# An antibody Fv against a Streptomyces primase/polymerase domain

The target was a Streptomyces protein annotated as containing a bifunctional DNA primase/polymerase N-terminal domain; the sequence used may be just one domain.

Target sequence: MSPVPLAAARSADGSDWVPHHGTHRVTKVGVWWDIVRVSGELGIAALQALRQRTECPIGPVAADPDGFGGPRLYFFVPPGTADHWDVFGTTALGPAFYVVVPDAACVQPPGPHWAVSPDAGRILTCPRALREAVKAAMRFP

The site combined helical residues (Glu41, Leu42, Ala45, Ala137, Met138), strand residues (Arg37, Arg72, Thr91, Leu93, Phe97) and loops (Phe68–Gly69, Asp86–Thr90, Phe140–Pro141).

Starting Fv, numbered sequentially along each chain: VH: QVQLKQSGPGLVQPGGSLSITCTVSGFSLTNAAIHWVRQSPGKGLEWLGVIYTSGSTKYNTPFTSRLSINKDNSKSQVFFKMNSLQSNDTAIYYCARSPLYFENIFDYWGQGTLVTVSA VL: DIQMTQSPVILSVSPGERVSFSCRASQSVINQLHWYQQRTNGSPRLLIKYIKYLESGIPSRFSGSGSGTDFTLSINSVESEDIADYYCQQSESSPATFGAGTKLELK

In silico complex, binder last:
Amino acid sequence: MSPVPLAAARSADGSDWVPHHGTHRVTKVGVWWDIVRVSGELGIAALQALRQRTECPIGPVAADPDGFGGPRLYFFVPPGTADHWDVFGTTALGPAFYVVVPDAACVQPPGPHWAVSPDAGRILTCPRALREAVKAAMRFP
Amino acid sequence: QVQLKQSGPGLVQPGGSLSITCTVSGFSLTNAAIHWVRQSPGKGLEWLGVIYTSGSTKYNTPFTSRLSINKDNSKSQVFFKMNSLQSNDTAIYYCARSPLYFENIFDYWGQGTLVTVSA
Amino acid sequence: DIQMTQSPVILSVSPGERVSFSCRASQSVINQLHWYQQRTNGSPRLLIKYIKYLESGIPSRFSGSGSGTDFTLSINSVESEDIADYYCQQSESSPATFGAGTKLELK
């Protein structure tokens, strides 16, 4: 299966990886998506920069409010993104890793929750848009 | 340029309290977190805690009951207070800046404050 | 807590030699590994962040490599000003933890 393009395609089974029964799920990276983790104020600023872009939808963003250094944001991006990701200050996670996927009902602290919930199409954030958002956030500290 | 200047050395009796003021210049406390790290022969470099831009704090677990970090953004000052000192708290205490957006990396350090705990 | 183990304890070298400093984490820190230099009577100074990215003003003879649990700091031609203690530090998990250091000295 090809990586999901920005705003163009849906996963074949868009609901399989989002838990719905009140329990978070530890899920292998690289099957449905890769992860770009961005910590603290940079993560929040990058999300704000993405929201100001009108040309690209924002894919799911999970938050762990209890991360070292403050909240950690987990941007859900197409599979394969981690292989070529090169933005220091961020951490790309590929198939060697597992992440906690929040239950669909968890949309605020405490604990892992959705800062941007998955939509029905399970659209993912474009890596180029995320890279630009992170770099834009770094320019305006 | 970026500087962190710490109040001078201290001699503390066992059971006493330690207060150190870290005065910063060349950046705003609204744009950077300030961490505290001590260095001793027994434990080397040891992270103690942080005050974030928001004013929220996090302390290393052994110190949560006796450590307090506060700041005054308008005075560019961070205040470190530790209570109930014992001889194994003898160390050089540093304040250190986390760069904006790169948390828990310490790009500028104060000159250190030698604290000696003796009877 | 993540333990950071540095080896060797002391490196004795002549000027111009290549040296490498080893740092091992007790569990994966992914890319959250940083290196500091501390000269006698000085404060720690950030050299390298995120394994391999040199801090501004650090000479290009310094480099970093590794991943996960095993990391290396290298100086490709030691100069007298490089005589110092060198520490690794992880930022993946609270508390931040440092290695015990490696002392670089001239023979």
């Amino acid at each position: 299966m090809s990586p999901v393009p920005l705003a163009a395609a849906r996963s074949a089974d868009g609901s399989d990886w989002v838990p719905h029964h009140g329990t978070h799920r530890v899920t292998k990276v690289g099957v449905w998506w890769d992860i770009v983790r961005v910590s603290g104020e940079l993560g929040i600023a990058a999300l704000q920069a993405l929201r100001q872009r009108t040309e690209c939808p924002i894919g799911p963003v999970a938050a762990d409010p209890d991360g070292f250094g403050g909240p950690r944001l987990y941007f859900f991006v197409p599979p394969g993104t981690a292989d070529h990701w090169d933005v220091f200050g961020t951490t790309a996670l590929g198939p060697a890793f597992y992440v906690v996927v929040p239950d669909a009902a968890c949309v605020q602290p405490p604990g892992p929750h959705w800062a941007v919930s998955p939509d029905a199409g399970r659209i993912l954030t474009c890596p180029r848009a995320l890279r630009e958002a992170v770099k834009a956030a770094m320019r305006f500290p | 340029q970026v500087q962190l200047k710490q109040s001078g050395p201290g001699l503390v009796q066992p059971g006493g309290s330690l207060s150190i003021t870290c005065t910063v210049s060349g950046f705003s406390l609204t744009n950077a977190a300030i961490h505290w790290v001590r260095q001793s022969p027994g434990k080397g470099l040891e992270w103690l805690g942080v005050i974030y831009t928001s004013g929220s704090t996090k302390y290393n677990t052994p110190f949560t009951s006796r450590l307090s970090i506060n700041k005054d953004n308008s005075k560019s000052q961070v205040f470190f207070k530790m209570n109930s000192l014992q001889s194994n708290d003898t160390a050089i205490y540093y304040c250190a800046r986390s760069p904006l957006y790169f948390e828990n990396i310490f790009d500028y350090w104060g000159q250190g404050t030698l604290v000696t705990v003796s009877a | 807590d993540i333990q950071m183990t540095q080896s060797p304890v002391i490196l004795s070298v002549s000027p111009g030699e290549r040296v490498s400093f080893s740092c091992r984490a007790s569990q994966s820190v992914i890319n959250q590994l940083h290196w500091y230099q501390q000269r006698t009577n000085g404060s720690p100074r950030l050299l390298i962040k995120y394994i391999k990215y040199l801090e501004s003003g650090i000479p290009s003879r310094f480099s970093g490599s590794g991943s996960g649990t095993d990391f290396t700091l290298s100086i490709n031609s030691v100069e007298s000003e490089d005589i110092a203690d060198y520490y690794c530090q992880q930022s993946e998990s609270s508390p931040a933890t440092f290695g015990a250091g490696t002392k670089l000295e001239l023979k």

All structures and outcomes here were computed, not measured. Each variant was built on and compared with the best design so far, called the reference.

## CDR-H3 and the target helices

Variant 1 combined heavy-chain N31V and L100N, and ranked lower than the starting design. Position 31 had no steady contact either way, while Asn100 gave up the leucine's marginal touch on target Pro141. Heavy-chain Tyr101 and Phe102 found new contacts but lost their packing on target Met138 and Phe88–Gly89, respectively, suggesting an indirect effect on the loop.

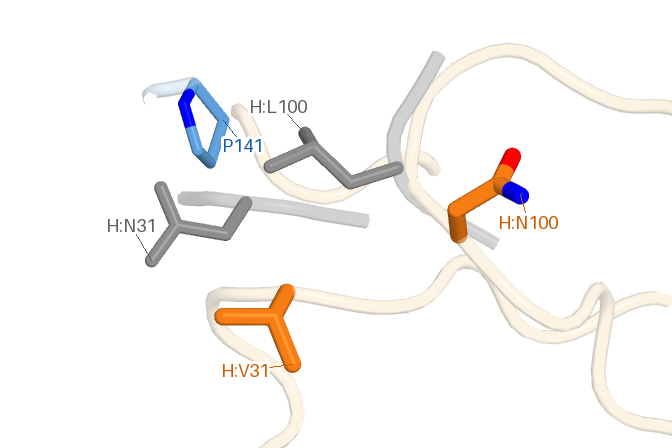
Heavy-chain L100N and N31V with target Pro141, showing old side chains in gray, new ones in orange and target residues in blue. The close-ups each come from a single predicted structure, whose polar contacts are dashed; the text goes by what most predictions agree on, which may be fewer bonds.

With heavy-chain Y101S and light-chain N31D, predicted binding was weaker. Tyr101 had spanned target Glu41, Leu42, Met138 and Pro141, whereas the small serine reached only Met138. Asp31 kept the hydrogen bond to target Thr91 but lost the one to the Thr90 backbone, plausibly because aspartate lacks asparagine's amide donor. Either loss could have mattered.

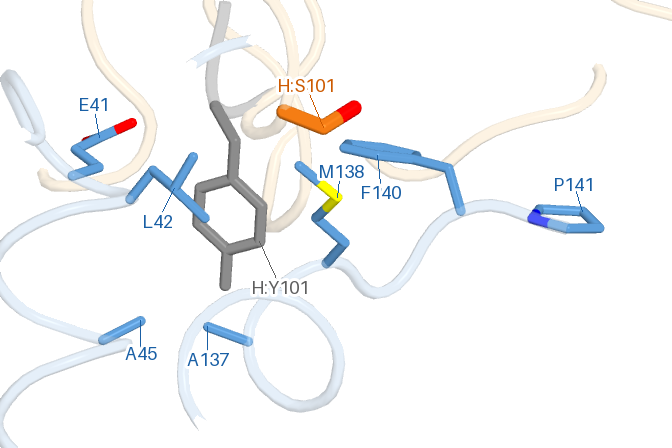
Heavy-chain Y101S with target Glu41, Leu42, Met138 and Pro141.

## Around the target's Phe68 and Phe88 loops

Light-chain Y50R, S91P and P95E together ranked far lower. No reliable binding pose emerged. Tyr50 had lain against target Phe88 and Gly89, an uncharged surface that may suit arginine poorly. Ser91 and Pro95 had only grazed the target, but removing one proline and adding another could have reshaped CDR-L3.

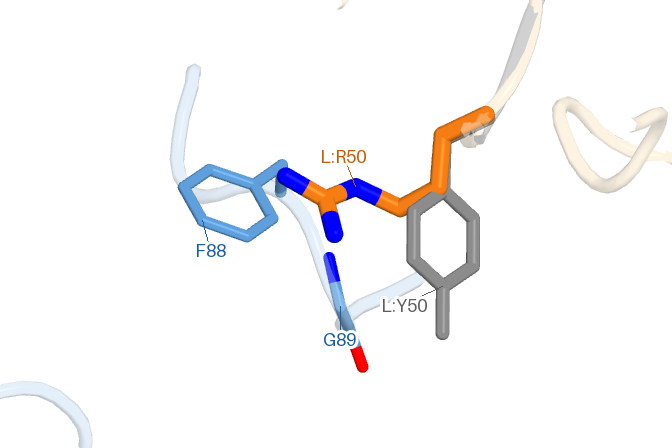
Light-chain Y50R, overlaid on the reference pose, with target Phe88 and Gly89.

Variant 4 paired heavy-chain E103N with light-chain S94L and ranked higher, becoming the reference. Glu103 had hydrogen-bonded to the backbone of target Gly40 and Glu41; Asn103 bonded to that of Gly69 and Pro71 instead. A neutral amide can both donate and accept hydrogen bonds, and may have sat more comfortably near the acidic Glu41. At position 94, packing on target Phe68 gave way to a backbone-to-backbone hydrogen bond. The two effects could not be separated.

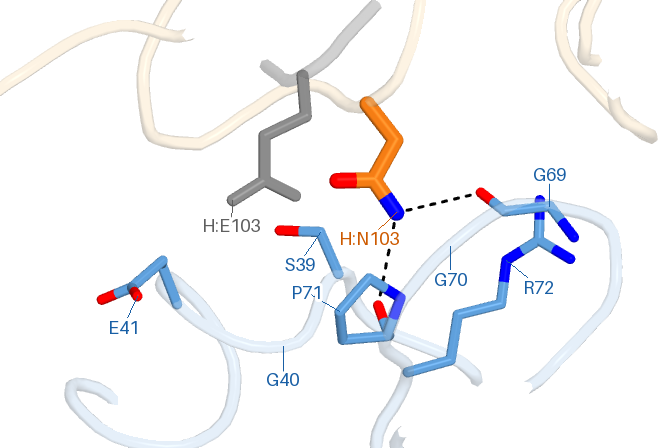
Heavy-chain E103N with target Gly40, Glu41, Gly69 and Pro71.

Heavy-chain S98A with light-chain I30L and L94S strengthened predicted binding again, and all three were carried forward. Leu30 added target Leu93 to the Thr91 and Phe97 that isoleucine had touched in the reference, perhaps because its branching better fitted this largely nonpolar patch. The restored Ser94 packed on target Phe68 again, as did heavy-chain Trp47. Position 98 made no steady contact before or after.

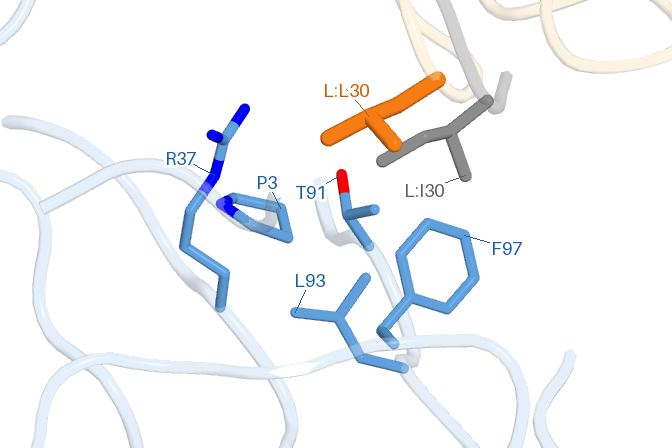
Light-chain I30L with target Thr91, Leu93 and Phe97.

## The target strands and neighbouring loops

Variant 6, light-chain L30G and E92L, fell far down the ranking. Its placement on the target was uncertain. Glycine removed the side chain that covered target Thr91, Leu93 and Phe97, and leucine could not replace Glu92's salt bridges to target Arg37 and Arg72.

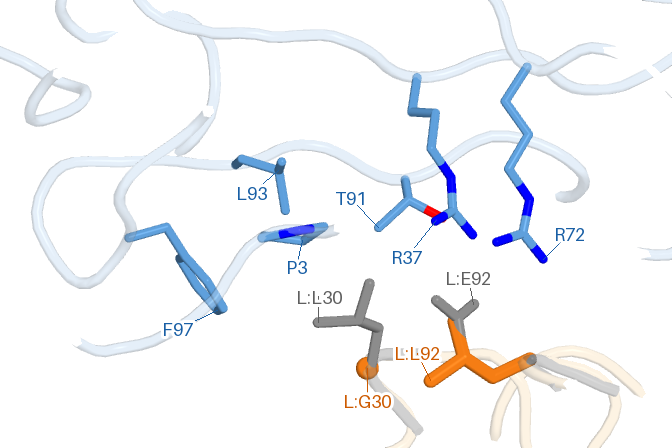
Light-chain E92L and L30G, overlaid on the reference pose, with target Arg37, Arg72, Thr91, Leu93 and Phe97.

Predicted binding was much weaker with heavy-chain N103F and light-chain K52E. Phe103 rested against target Glu41, abandoning asparagine's hydrogen bond to the Gly69 backbone. Lys52 had formed a salt bridge with target Asp86, whereas Glu52, now carrying the same charge as that partner, made no steady contact. Heavy-chain Tyr101 also slipped off target Met138.

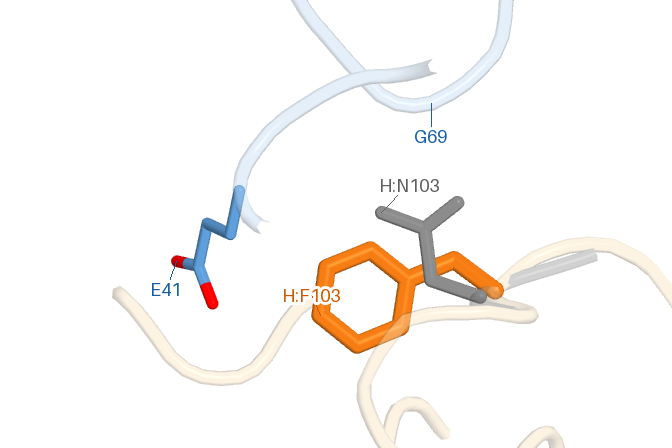
Heavy-chain N103F with target Glu41 and Gly69.

Light-chain Y50K plus S93P also ranked far lower. The model could not settle on a pose. Lysine, like arginine earlier, put a positive charge where tyrosine had covered target Phe88 and Gly89. However, both basic residues arrived alongside a new CDR-L3 proline, here replacing a serine that merely brushed target Phe68, so loop distortion was an equally plausible cause.

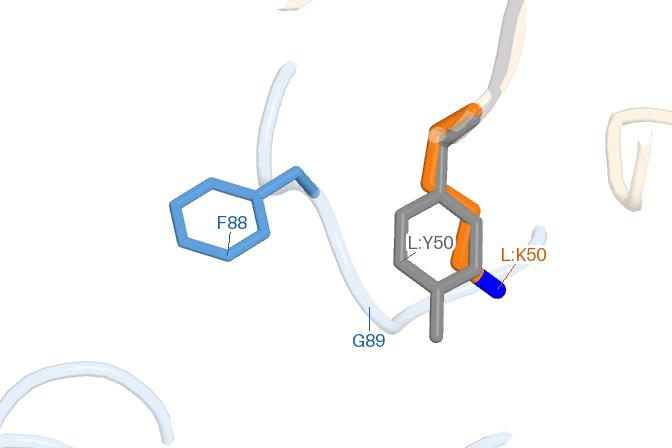
Light-chain Y50K, overlaid on the reference pose, with target Phe88 and Gly89.

Variant 9 introduced light-chain L30W and E92Y, and predicted binding dropped sharply. No dependable complex was obtained. Tryptophan may have been too bulky for leucine's place on target Thr91, Leu93 and Phe97, while tyrosine offered no negative charge to Arg37 and Arg72.

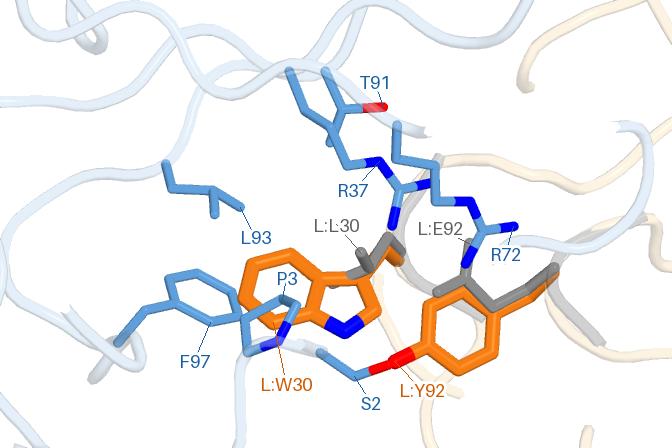
Light-chain L30W and E92Y, overlaid on the reference pose, with target Arg37, Arg72, Thr91, Leu93 and Phe97.

The pairing of light-chain Y50F and E92K ranked far below the reference. Again the pose was unresolved. Phenylalanine retained the ring that had packed on target Phe88 and Gly89, so the likelier cause was Lys92, which set a positive charge against target Arg37 and Arg72.

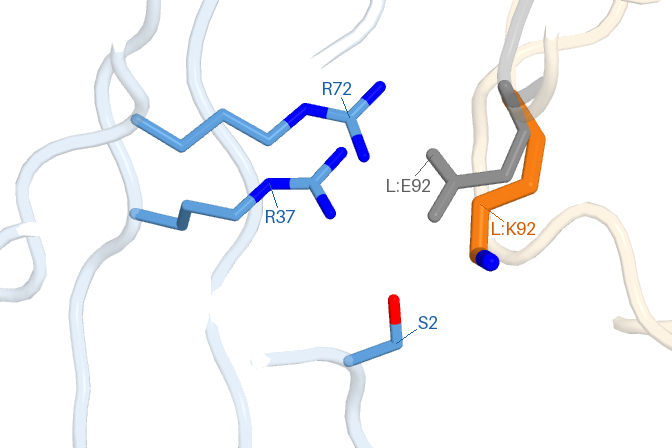
Light-chain E92K, overlaid on the reference pose, with target Arg37 and Arg72.

## CDR-L2 and the target's Asp86–Gly89 stretch

Light-chain Y50L and E55D gave stronger predicted binding, and this variant became the reference. Leu50 kept the packing on target Phe88 but not Gly89, indicating that an aromatic ring was not required. Position 55 had no steady contact as either acid. Elsewhere, heavy-chain Tyr101 gained a hydrogen bond to the backbone of target Ala137 and left Ala45, while light-chain Gln32 lost its bond to target Thr91. These exchanges did not clearly explain the gain.

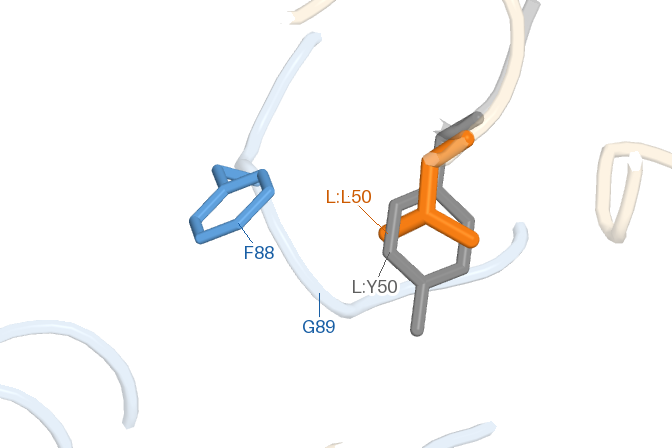
Light-chain Y50L with target Phe88 and Gly89.

Variant 12 carried light-chain L30M, K52M and S94N, and ranked much lower. It could not be placed with confidence. Met52 lacked the charge to pair with target Asp86, making this the second poor result without Lys52. The more flexible Met30 might also have fitted target Thr91, Leu93 and Phe97 less well, and Asn94 changed a residue that had packed on Phe68.

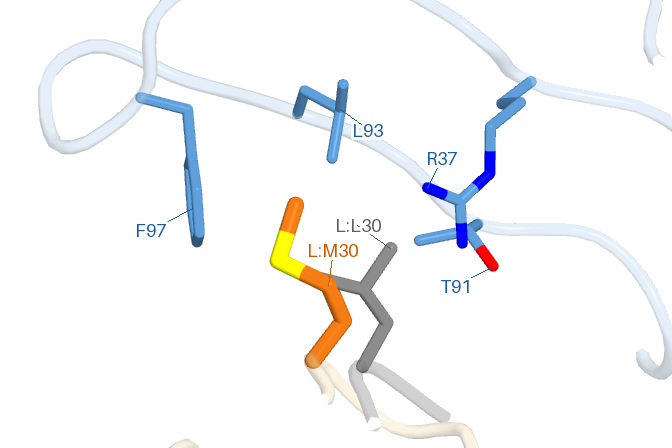
Light-chain L30M with target Thr91, Leu93 and Phe97.

Light-chain L50Y and S94L made predicted binding far weaker. Tyr50 regained target Gly89, and Leu94 both packed on Phe68 and bonded to its backbone. Heavy-chain Asn103 and Asn104 gained backbone hydrogen bonds too, but heavy-chain Trp47, Tyr52 and Lys58 lost their packing on the target's Phe68–Gly69 loop. That loss may have contributed, yet Tyr50 and Leu94 had coexisted in the improved variant 4, and the contacts did not account for so large a drop.

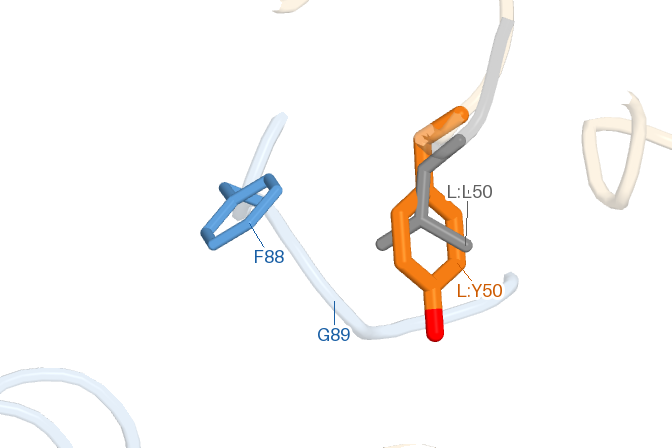
Light-chain L50Y with target Phe88 and Gly89.

## The aromatic residues of CDR-H3

Heavy-chain Y101H with light-chain Y53M and E92Y ranked far lower. No trustworthy pose was found. Histidine offered a smaller, more polar ring where Tyr101 had covered target Glu41, Leu42, Ala137, Met138 and Pro141. Methionine could not reproduce Tyr53's hydrogen bond to target Asp86, and replaced its ring against Phe88. Losing Glu92's salt bridges might alone have sufficed, given the earlier variants at that position.

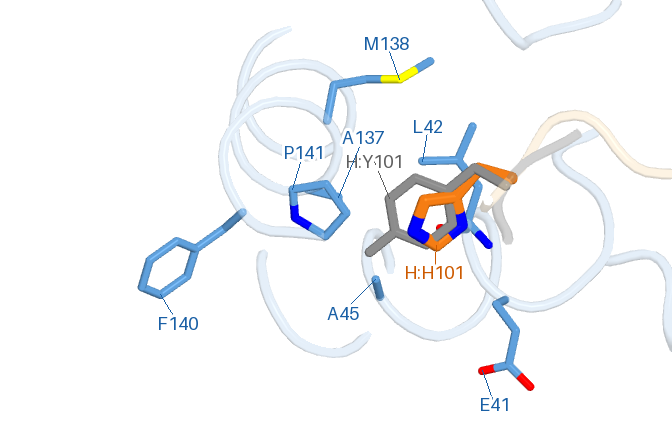
Heavy-chain Y101H, overlaid on the reference pose, with target Glu41, Leu42, Ala137, Met138 and Pro141.

For heavy-chain Y101F and F102R, predicted binding was much weaker. Phe101 preserved all of tyrosine's packing but, lacking the hydroxyl, lost the hydrogen bond to the target's Ala137 backbone. Arg102 touched only target Phe88, where phenylalanine had also reached Gly89 and Met138. A charge on this nonpolar surface was probably costly, though the hydroxyl's share remained unknown.

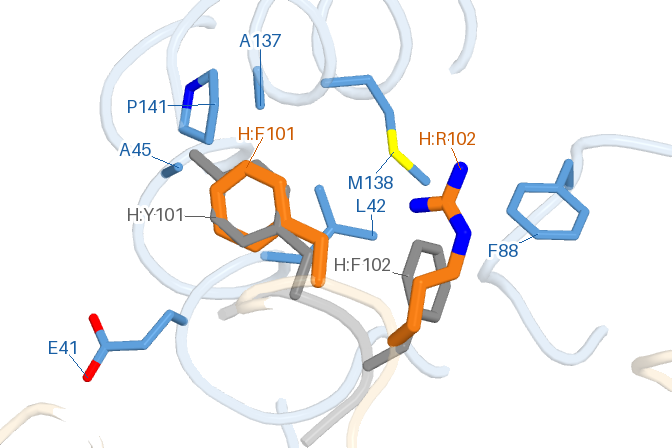
Heavy-chain Y101F and F102R with target Glu41, Leu42, Phe88, Ala137, Met138 and Pro141.

## What the target wants from a binder

Variant 11 was the best overall, ranking far above the start with a confidently predicted interface. It retained heavy-chain S98A and E103N and light-chain I30L, Y50L and E55D.

Final sequences: VH: QVQLKQSGPGLVQPGGSLSITCTVSGFSLTNAAIHWVRQSPGKGLEWLGVIYTSGSTKYNTPFTSRLSINKDNSKSQVFFKMNSLQSNDTAIYYCARAPLYFNNIFDYWGQGTLVTVSA VL: DIQMTQSPVILSVSPGERVSFSCRASQSVLNQLHWYQQRTNGSPRLLIKLIKYLDSGIPSRFSGSGSGTDFTLSINSVESEDIADYYCQQSESSPATFGAGTKLELK

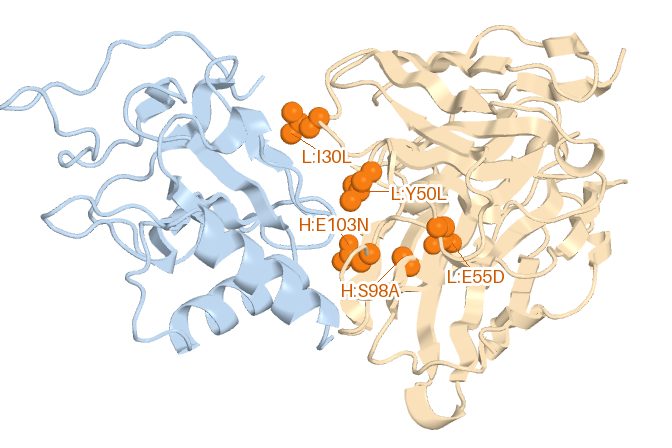
The final complex, with the target in pale blue, the binder in pale orange and side chains that differ from the start as orange spheres.

Because substitutions always came in groups, each preference is an inference. On the heavy chain, the predictions favored tyrosine at 101 across the target helices, phenylalanine at 102 between target Phe88 and Met138, and a neutral amide at 103 against the target's Gly69 backbone.

On the light chain, they favored an acid at 92 facing target Arg37 and Arg72: every variant that removed Glu92 ranked far lower. They also favored Lys52 and Tyr53 beside target Asp86, leucine at 30 on Thr91, Leu93 and Phe97, and leucine at 50 on Phe88. Asn31 supplied hydrogen bonds to target Thr90 and Thr91, and a small Ser94 joined the heavy chain in packing around target Phe68.

The predictions argued against neutralizing or reversing the charges at light-chain 52 and 92, placing basic residues against target Phe88, shrinking heavy-chain Tyr101, or adding prolines to CDR-L3.